# Side-chain replacements in an antibody against a DNA repair methyltransferase

The target is methylated-DNA--protein-cysteine methyltransferase.

Target sequence: MTKFTEDVLEIIKMIPSGKVMTYGQIAALANNPRGARQVSRILHSMSGKHNLPWHRVINSKGTISLTGEPGYIQAEMLSGEGIDVINKKIDLKKHLYKFD

Starting antibody Fv, numbered sequentially along each chain: VH: EVQLLESGGGLVQPGGSLRLSCAASGFTIKDYFISWVRQAPGKGLEWVSSILTFMGNIYYADSVKGRFTISRDNSKNTLYLQMNSLRAEDTAVYYCARAGPSKGKTNEVFYVWGQGTTVTVSS VL: QAVLTQPASLSASPGASASLTCTLRSGINVGKEAIYWYQQKPGSPPQYLLRYLSDSNKQQGSGVPSRFSGSKDASANAGILLISGLQSEDEADYYCMIQHDNLFVFGGGTKLTVL

Here is the predicted structure of the unmutated complex.
Amino acid sequence: MTKFTEDVLEIIKMIPSGKVMTYGQIAALANNPRGARQVSRILHSMSGKHNLPWHRVINSKGTISLTGEPGYIQAEMLSGEGIDVINKKIDLKKHLYKFD
Amino acid sequence: EVQLLESGGGLVQPGGSLRLSCAASGFTIKDYFISWVRQAPGKGLEWVSSILTFMGNIYYADSVKGRFTISRDNSKNTLYLQMNSLRAEDTAVYYCARAGPSKGKTNEVFYVWGQGTTVTVSS
Amino acid sequence: QAVLTQPASLSASPGASASLTCTLRSGINVGKEAIYWYQQKPGSPPQYLLRYLSDSNKQQGSGVPSRFSGSKDASANAGILLISGLQSEDEADYYCMIQHDNLFVFGGGTKLTVL
Repeated sequence: MTKFTEDVLEIIKMIPSGKVMTYGQIAALANNPRGARQVSRILHSMSGKHNLPWHRVINSKGTISLTGEPGYIQAEMLSGEGIDVINKKIDLKKHLYKFD
Repeated sequence: EVQLLESGGGLVQPGGSLRLSCAASGFTIKDYFISWVRQAPGKGLEWVSSILTFMGNIYYADSVKGRFTISRDNSKNTLYLQMNSLRAEDTAVYYCARAGPSKGKTNEVFYVWGQGTTVTVSS
Repeated sequence: QAVLTQPASLSASPGASASLTCTLRSGINVGKEAIYWYQQKPGSPPQYLLRYLSDSNKQQGSGVPSRFSGSKDASANAGILLISGLQSEDEADYYCMIQHDNLFVFGGGTKLTVL
């Protein structure tokens, strides 16, 4: 496993309940700020293996990009953590997890 | 019509193994959160295991961790539960269940249920 | 301590109301949990009734009569299933369920008898 992949997995595992991060934010913290698509691929391929809180990762517009039933499942999981989800959109000012 | 049909139940001795199947029709399992829920004779419902098929996340109740394995075959539209090291307390009707269609607000967890398959663990 | 506690049985008369409680363990705040309710009649699988998080975030199951409704009692840390205008067909076992940390937990069930 590459250093980038290890860092991405670690960052995602650390997202607390009630907070979200963006793909680009995770990529930047893993020292590849242009790697948002790679983060998405890692999440999709490795979420099952590592039991990742995949539902806490959203796009930079603050929206759930998954279509159909998977998107509604993500919204329900976030709502159950106290995150306000309206039309698949989340207020990043309230809910974005910020590393210092 | 959306349906789930469990099979593979039977009589097995303690320490034995069984593999349950849940055949889905009317929908494609790859897009759903699908679960096994069991009910011992005269007792309440107990969640056993779930798979989030589109992401691959797998969850188990503590009572079955290390003994049971949930899996699926998307080409056969079928969910499986491999049960090893069976104990008398695993005696139950085993149901599979799927989330319902969301109407823009919520996911209806355990909305579609199968008829169940009976597992009896006895010497 | 069980995660969800339901009374084992409840009796009520036809036409009356029944209030079925589902009490969450200390450390789990009912205000933050969506409470799911299921009905089960003998020889049948459970049937989804409704989900209640708040008055603005709730869902009635398809075909479930409006006399079934959900609410919460925050002081008791409990979800509530209210069945008004009780009918004989409402005699059944009723289960609550929550999803907590991606694990599903059912209450022990309440047998409702309509006398």

Nothing here comes from an assay: all structures and effects on binding are a model's predictions.

1. Q: What happens when heavy G104F in CDR-H3 is paired with light K32Q in CDR-L1? A: Predicted affinity falls sharply, and the starting design remains the baseline. There, heavy Gly104 only grazes target Tyr72, and light Lys32 makes no consistent contact. The candidate cannot be placed reliably on the target, so there are no new contacts to read. A phenyl ring may crowd a loop that suits glycine, but the two replacements cannot be judged separately.

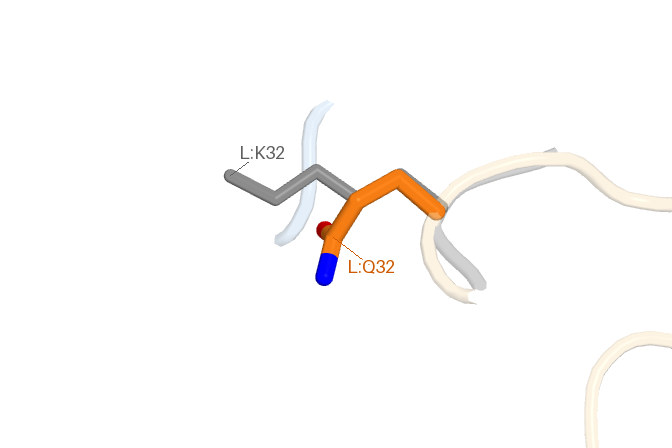
Light K32Q laid onto the baseline's pose, old side chain gray and new one orange, with no target residue (blue in other close-ups) near enough to draw. Here and below, any dashes link polar atoms that lie close in one sampled model; some don't hold up in repeat predictions, and the text doesn't count them.

2. Q: How do heavy N57S in CDR-H2 and heavy S102N in CDR-H3 fare together? A: They score far below the baseline and are dropped. Heavy Asn57 hydrogen-bonds to target Ser47 and the backbone of target Leu52, while heavy Ser102 rests against target Tyr72. The candidate's binding position is uncertain. Serine may be too short to bridge asparagine's two partners, though either replacement could be responsible.

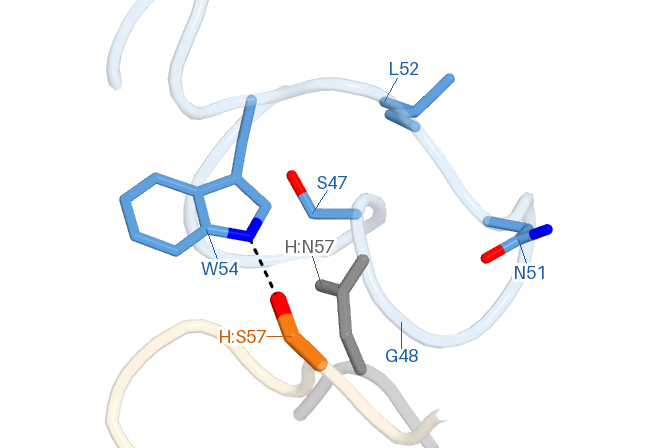
Heavy N57S with target Ser47, Gly48, Asn51, Leu52 and Trp54.

3. Q: What does heavy F33L do in CDR-H1? A: Predicted affinity rises, and this candidate becomes the baseline. Phenylalanine only brushes target Ile73, whereas leucine packs against it. Meanwhile, heavy Leu52 trades its contact with target Ile73 for one with Met77. The smaller, branched side chain probably fits this hydrophobic spot better than a rigid, flat ring.

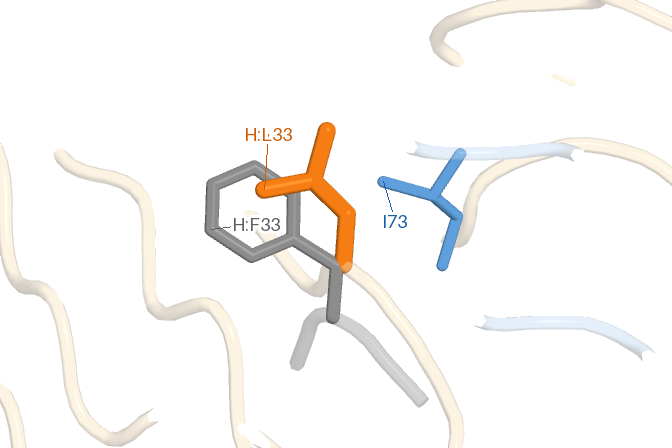
Heavy F33L with target Ile73.

4. Q: What follows from heavy G56W in CDR-H2? A: The result is a large predicted loss, so glycine stays. Heavy Gly56 lies just within reach of target Gly48, and with tryptophan the model finds no dependable arrangement of the complex. The indole may have no room, or the loop may need backbone angles that glycine adopts most easily.

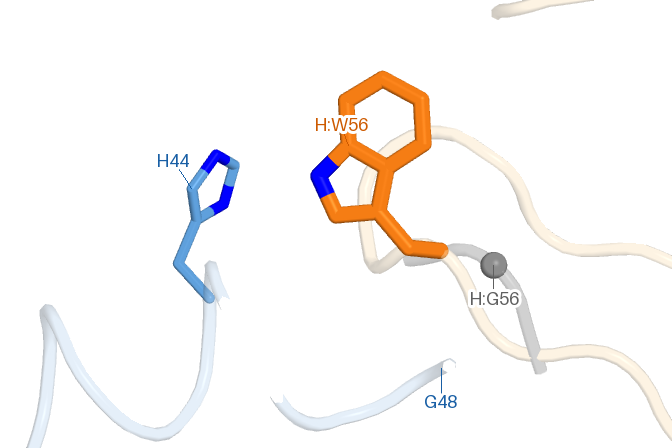
Heavy G56W with target His44 and Gly48.

5. Q: How does the complex respond to light R51Q, a framework replacement? A: It is predicted to be strongly destabilized, and arginine is retained. Light Arg51 lies against target Glu76 and forms a salt bridge with it. Glutamine, shorter and uncharged, keeps no lasting contact with the target. The charge pair appears to be an anchor, even though it comes from outside the CDRs.

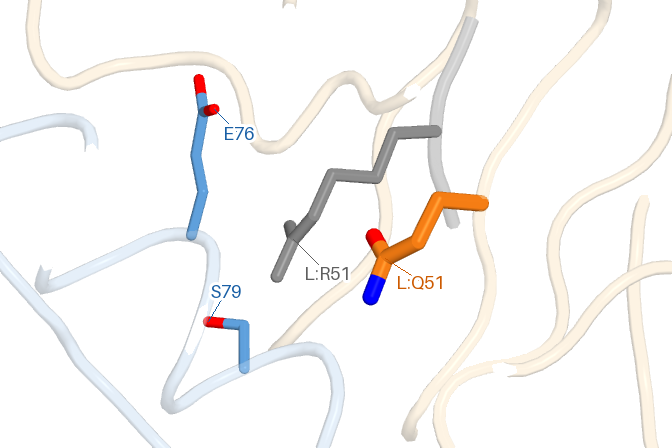
Light R51Q with target Glu76 and Ser79.

6. Q: What is the effect of adding a hydroxyl in CDR-H2 with heavy F54Y? A: Predicted affinity is much lower, and the baseline stands. Heavy Phe54 nestles among target Trp54, Pro70 and Ile73. Tyrosine keeps Pro70 but leaves the other two, lying against target His44 and Leu66 and hydrogen-bonding to the histidine. The polar tip seems to draw the ring out of its hydrophobic seat, at a cost the new bond does not repay.

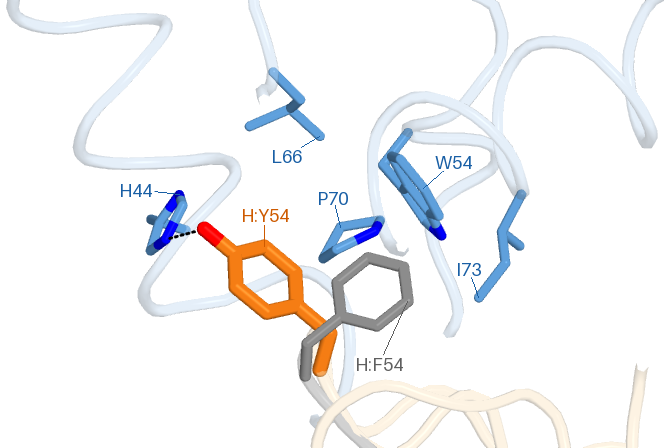
Heavy F54Y with target His44, Trp54, Leu66, Pro70 and Ile73.

7. Q: Where does heavy L52V, also in CDR-H2, rank? A: It scores far above the baseline and is carried forward alongside heavy F33L. Leucine touches target Trp54 and Met77; valine keeps only Trp54, while nearby heavy Asn57 gains packing against target Ser47. A shorter side chain may let the loop settle more comfortably, but these modest contact changes do not explain so large a gain.

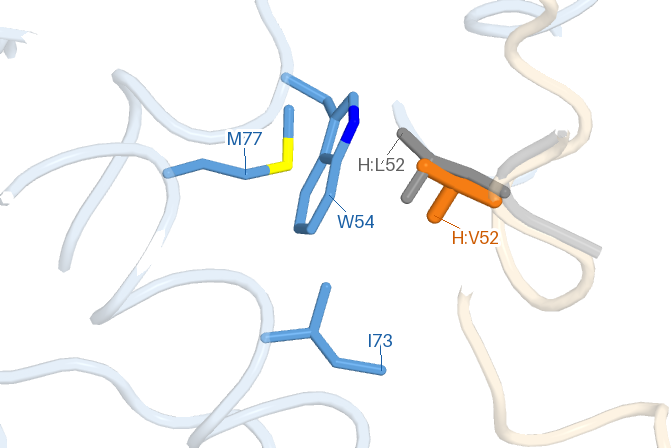
Heavy L52V with target Trp54, Ile73 and Met77.

8. Q: What comes of heavy Y32N in CDR-H1? A: Predicted affinity is about the same, and the baseline keeps tyrosine. The ring leans on target Glu69, whereas asparagine only skims Glu69 and Ile73. Elsewhere, heavy Arg98 gains a salt bridge to Glu69, and heavy Val109 meets target Glu76. These additions may offset the lost packing.

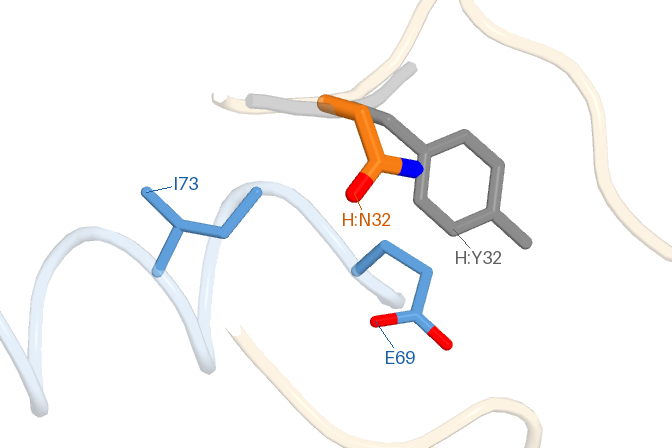
Heavy Y32N with target Glu69 and Ile73.

9. Q: How does heavy T106S, which removes a methyl group in CDR-H3, compare? A: It scores roughly level with the baseline and is not adopted. Threonine makes glancing contact with target Glu69 and Tyr72, and serine with Tyr72 alone, while heavy Val109 again picks up target Glu76. The methyl apparently contributes little in this setting.

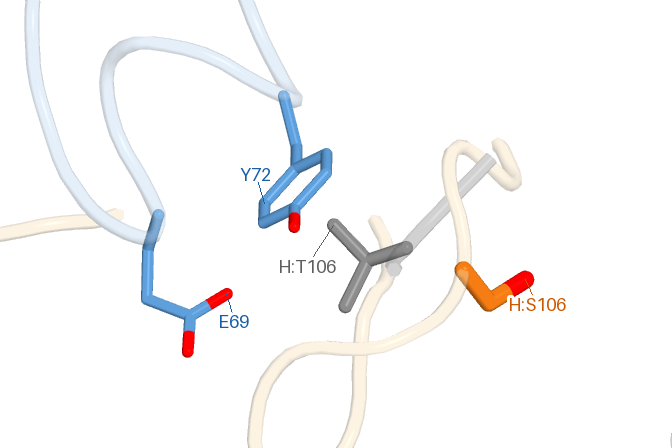
Heavy T106S with target Glu69 and Tyr72.

10. Q: What happens when heavy F54M exchanges a CDR-H2 ring for a flexible chain? A: Predicted affinity falls, so phenylalanine stays. Methionine holds on to target Pro70 but gives up Trp54 and Ile73. Heavy Met55 newly reaches target Leu43, and heavy Asn57 shifts a hydrogen bond from target Asn51 to the Gly48 backbone. Being hydrophobic seems insufficient at heavy position 54, where the broad ring spans three partners at once.

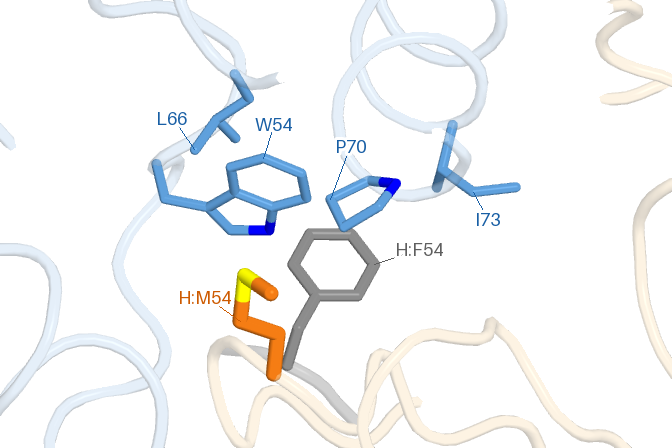
Heavy F54M with target Trp54, Leu66, Pro70 and Ile73.

11. Q: What do heavy E108G in CDR-H3 and light E33K in CDR-L1 do together? A: They bring a predicted gain, and both join the baseline. Heavy Glu108 has no regular partner on the target, but glycine's backbone hydrogen-bonds to target Glu76. Light Glu33 grazes target Gly80, while lysine makes no persistent contact. Among other shifts, heavy Thr106 packs against target Tyr72, and the heavy Ile58 backbone takes over from heavy Asn57 in bonding to target Asn51. Removing negative charge may ease the approach to an acidic surface, although neither replacement can be credited alone.

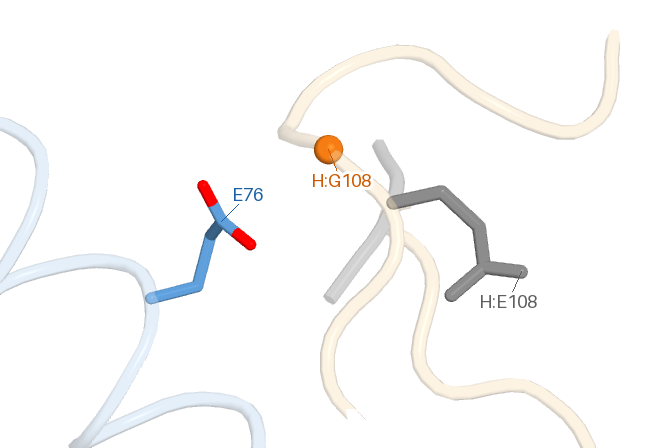
Heavy E108G with target Glu76.

12. Q: How does heavy N57L fare in CDR-H2? A: It is predicted to destabilize the complex and is set aside. Asparagine's hydrogen bonds to target Ser47 and the Leu52 backbone give way to leucine packing against target Ser47, Gly48, Asn51 and Trp54. Heavy Met55 also loses target Leu43 and His44, and heavy Ile58 loses its bond to Asn51. Leucine is similar in size but has no amide, which suggests that this site values hydrogen bonding over nonpolar contact.

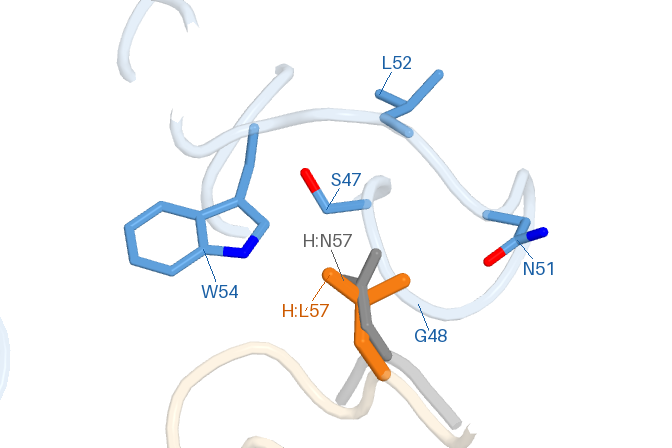
Heavy N57L with target Ser47, Gly48, Asn51, Leu52 and Trp54.

13. Q: What does heavy M55T do in the same loop? A: Predicted affinity holds about steady, and methionine remains. Threonine gives up packing against target Leu43 and His44, but keeps Trp54 and the backbone-to-backbone hydrogen bond with target Gly48. Heavy Asn57 adds bonds to target Asn51 and the Gly48 backbone. The preserved main-chain bond and these additions may explain why a shorter side chain is tolerated.

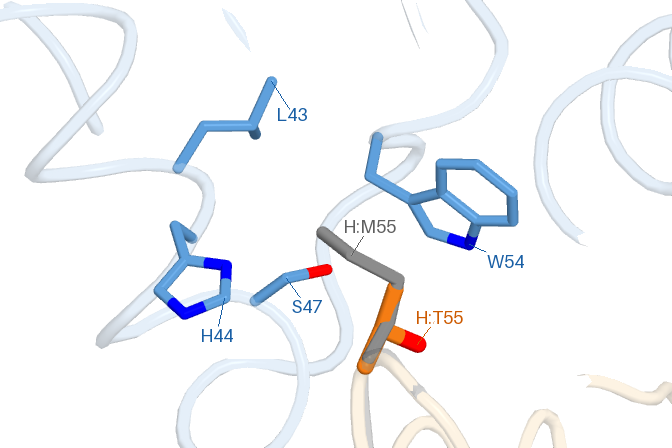
Heavy M55T with target Leu43, His44, Ser47 and Trp54.

14. Q: Where does heavy F54L, with a branched side chain, rank? A: It scores below the baseline, which is unchanged. Leucine touches target Leu66 and Pro70 but misses the ring's contacts with Trp54 and Ile73, while heavy Met55 gains target Ser47. Tyrosine, methionine and leucine all forfeit those same two partners, making that loss the likeliest common cause.

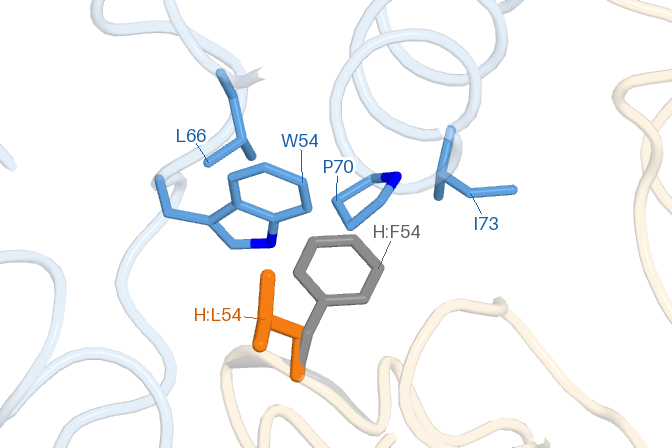
Heavy F54L with target Trp54, Leu66, Pro70 and Ile73.

15. Q: What follows from light K32G in CDR-L1? A: There is no clear predicted gain or loss, and lysine stays. Both residues make only faint contact with target Glu81 and Gly82, so the side chain looks dispensable. This hints that heavy G104F drives the first candidate's loss, although that candidate has a different baseline and glutamine at this position.

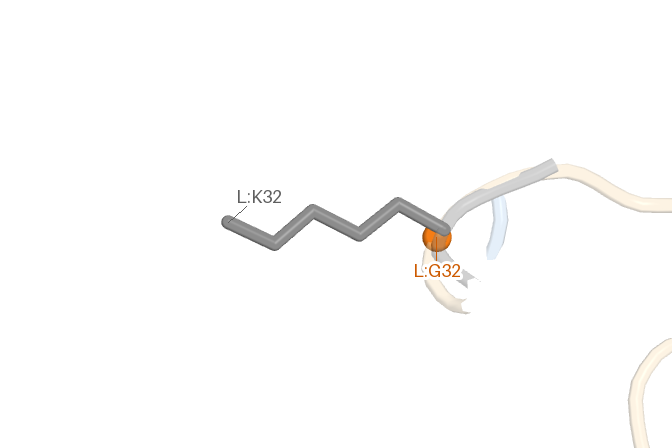
Light K32G, with no target residue near enough to draw.

The best design overall is candidate 11, which carries heavy F33L, L52V and E108G together with light E33K. Its predicted affinity is far higher than the starting design's, and its interface is modelled with confidence.

Final sequence: VH: EVQLLESGGGLVQPGGSLRLSCAASGFTIKDYLISWVRQAPGKGLEWVSSIVTFMGNIYYADSVKGRFTISRDNSKNTLYLQMNSLRAEDTAVYYCARAGPSKGKTNGVFYVWGQGTTVTVSS VL: QAVLTQPASLSASPGASASLTCTLRSGINVGKKAIYWYQQKPGSPPQYLLRYLSDSNKQQGSGVPSRFSGSKDASANAGILLISGLQSEDEADYYCMIQHDNLFVFGGGTKLTVL

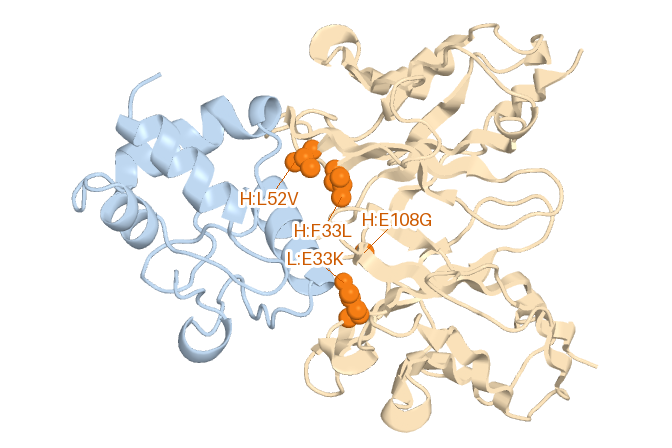
The whole final complex, target pale blue and antibody pale orange, with side chains that differ from the start as orange spheres.

Against the hydrophobic patch formed by target Trp54, Pro70 and Ile73, the predictions favor phenylalanine at heavy position 54, supported by compact aliphatic side chains: leucine at heavy 33 and valine at heavy 52. Beside that patch, they favor asparagine at heavy 57, whose amide bonds to target Ser47 and the Leu52 backbone.

Target Glu76 is the other focus, taking a salt bridge from light Arg51 and hydrogen bonds from light Tyr36 and the heavy Gly108 backbone. Glycine at heavy 108 and lysine at light 33 are favored over two glutamates, though only assessed as a pair. Heavy positions 32, 55 and 106 and light position 32 each tolerate the smaller residue tried there alone.

The predictions argue against removing the charge at light 51, making heavy 57 nonpolar, or exchanging heavy Phe54 even for a close relative. They also disfavor bulk at heavy Gly56 and, less certainly, at heavy Gly104, despite how little those glycines touch the target when replaced.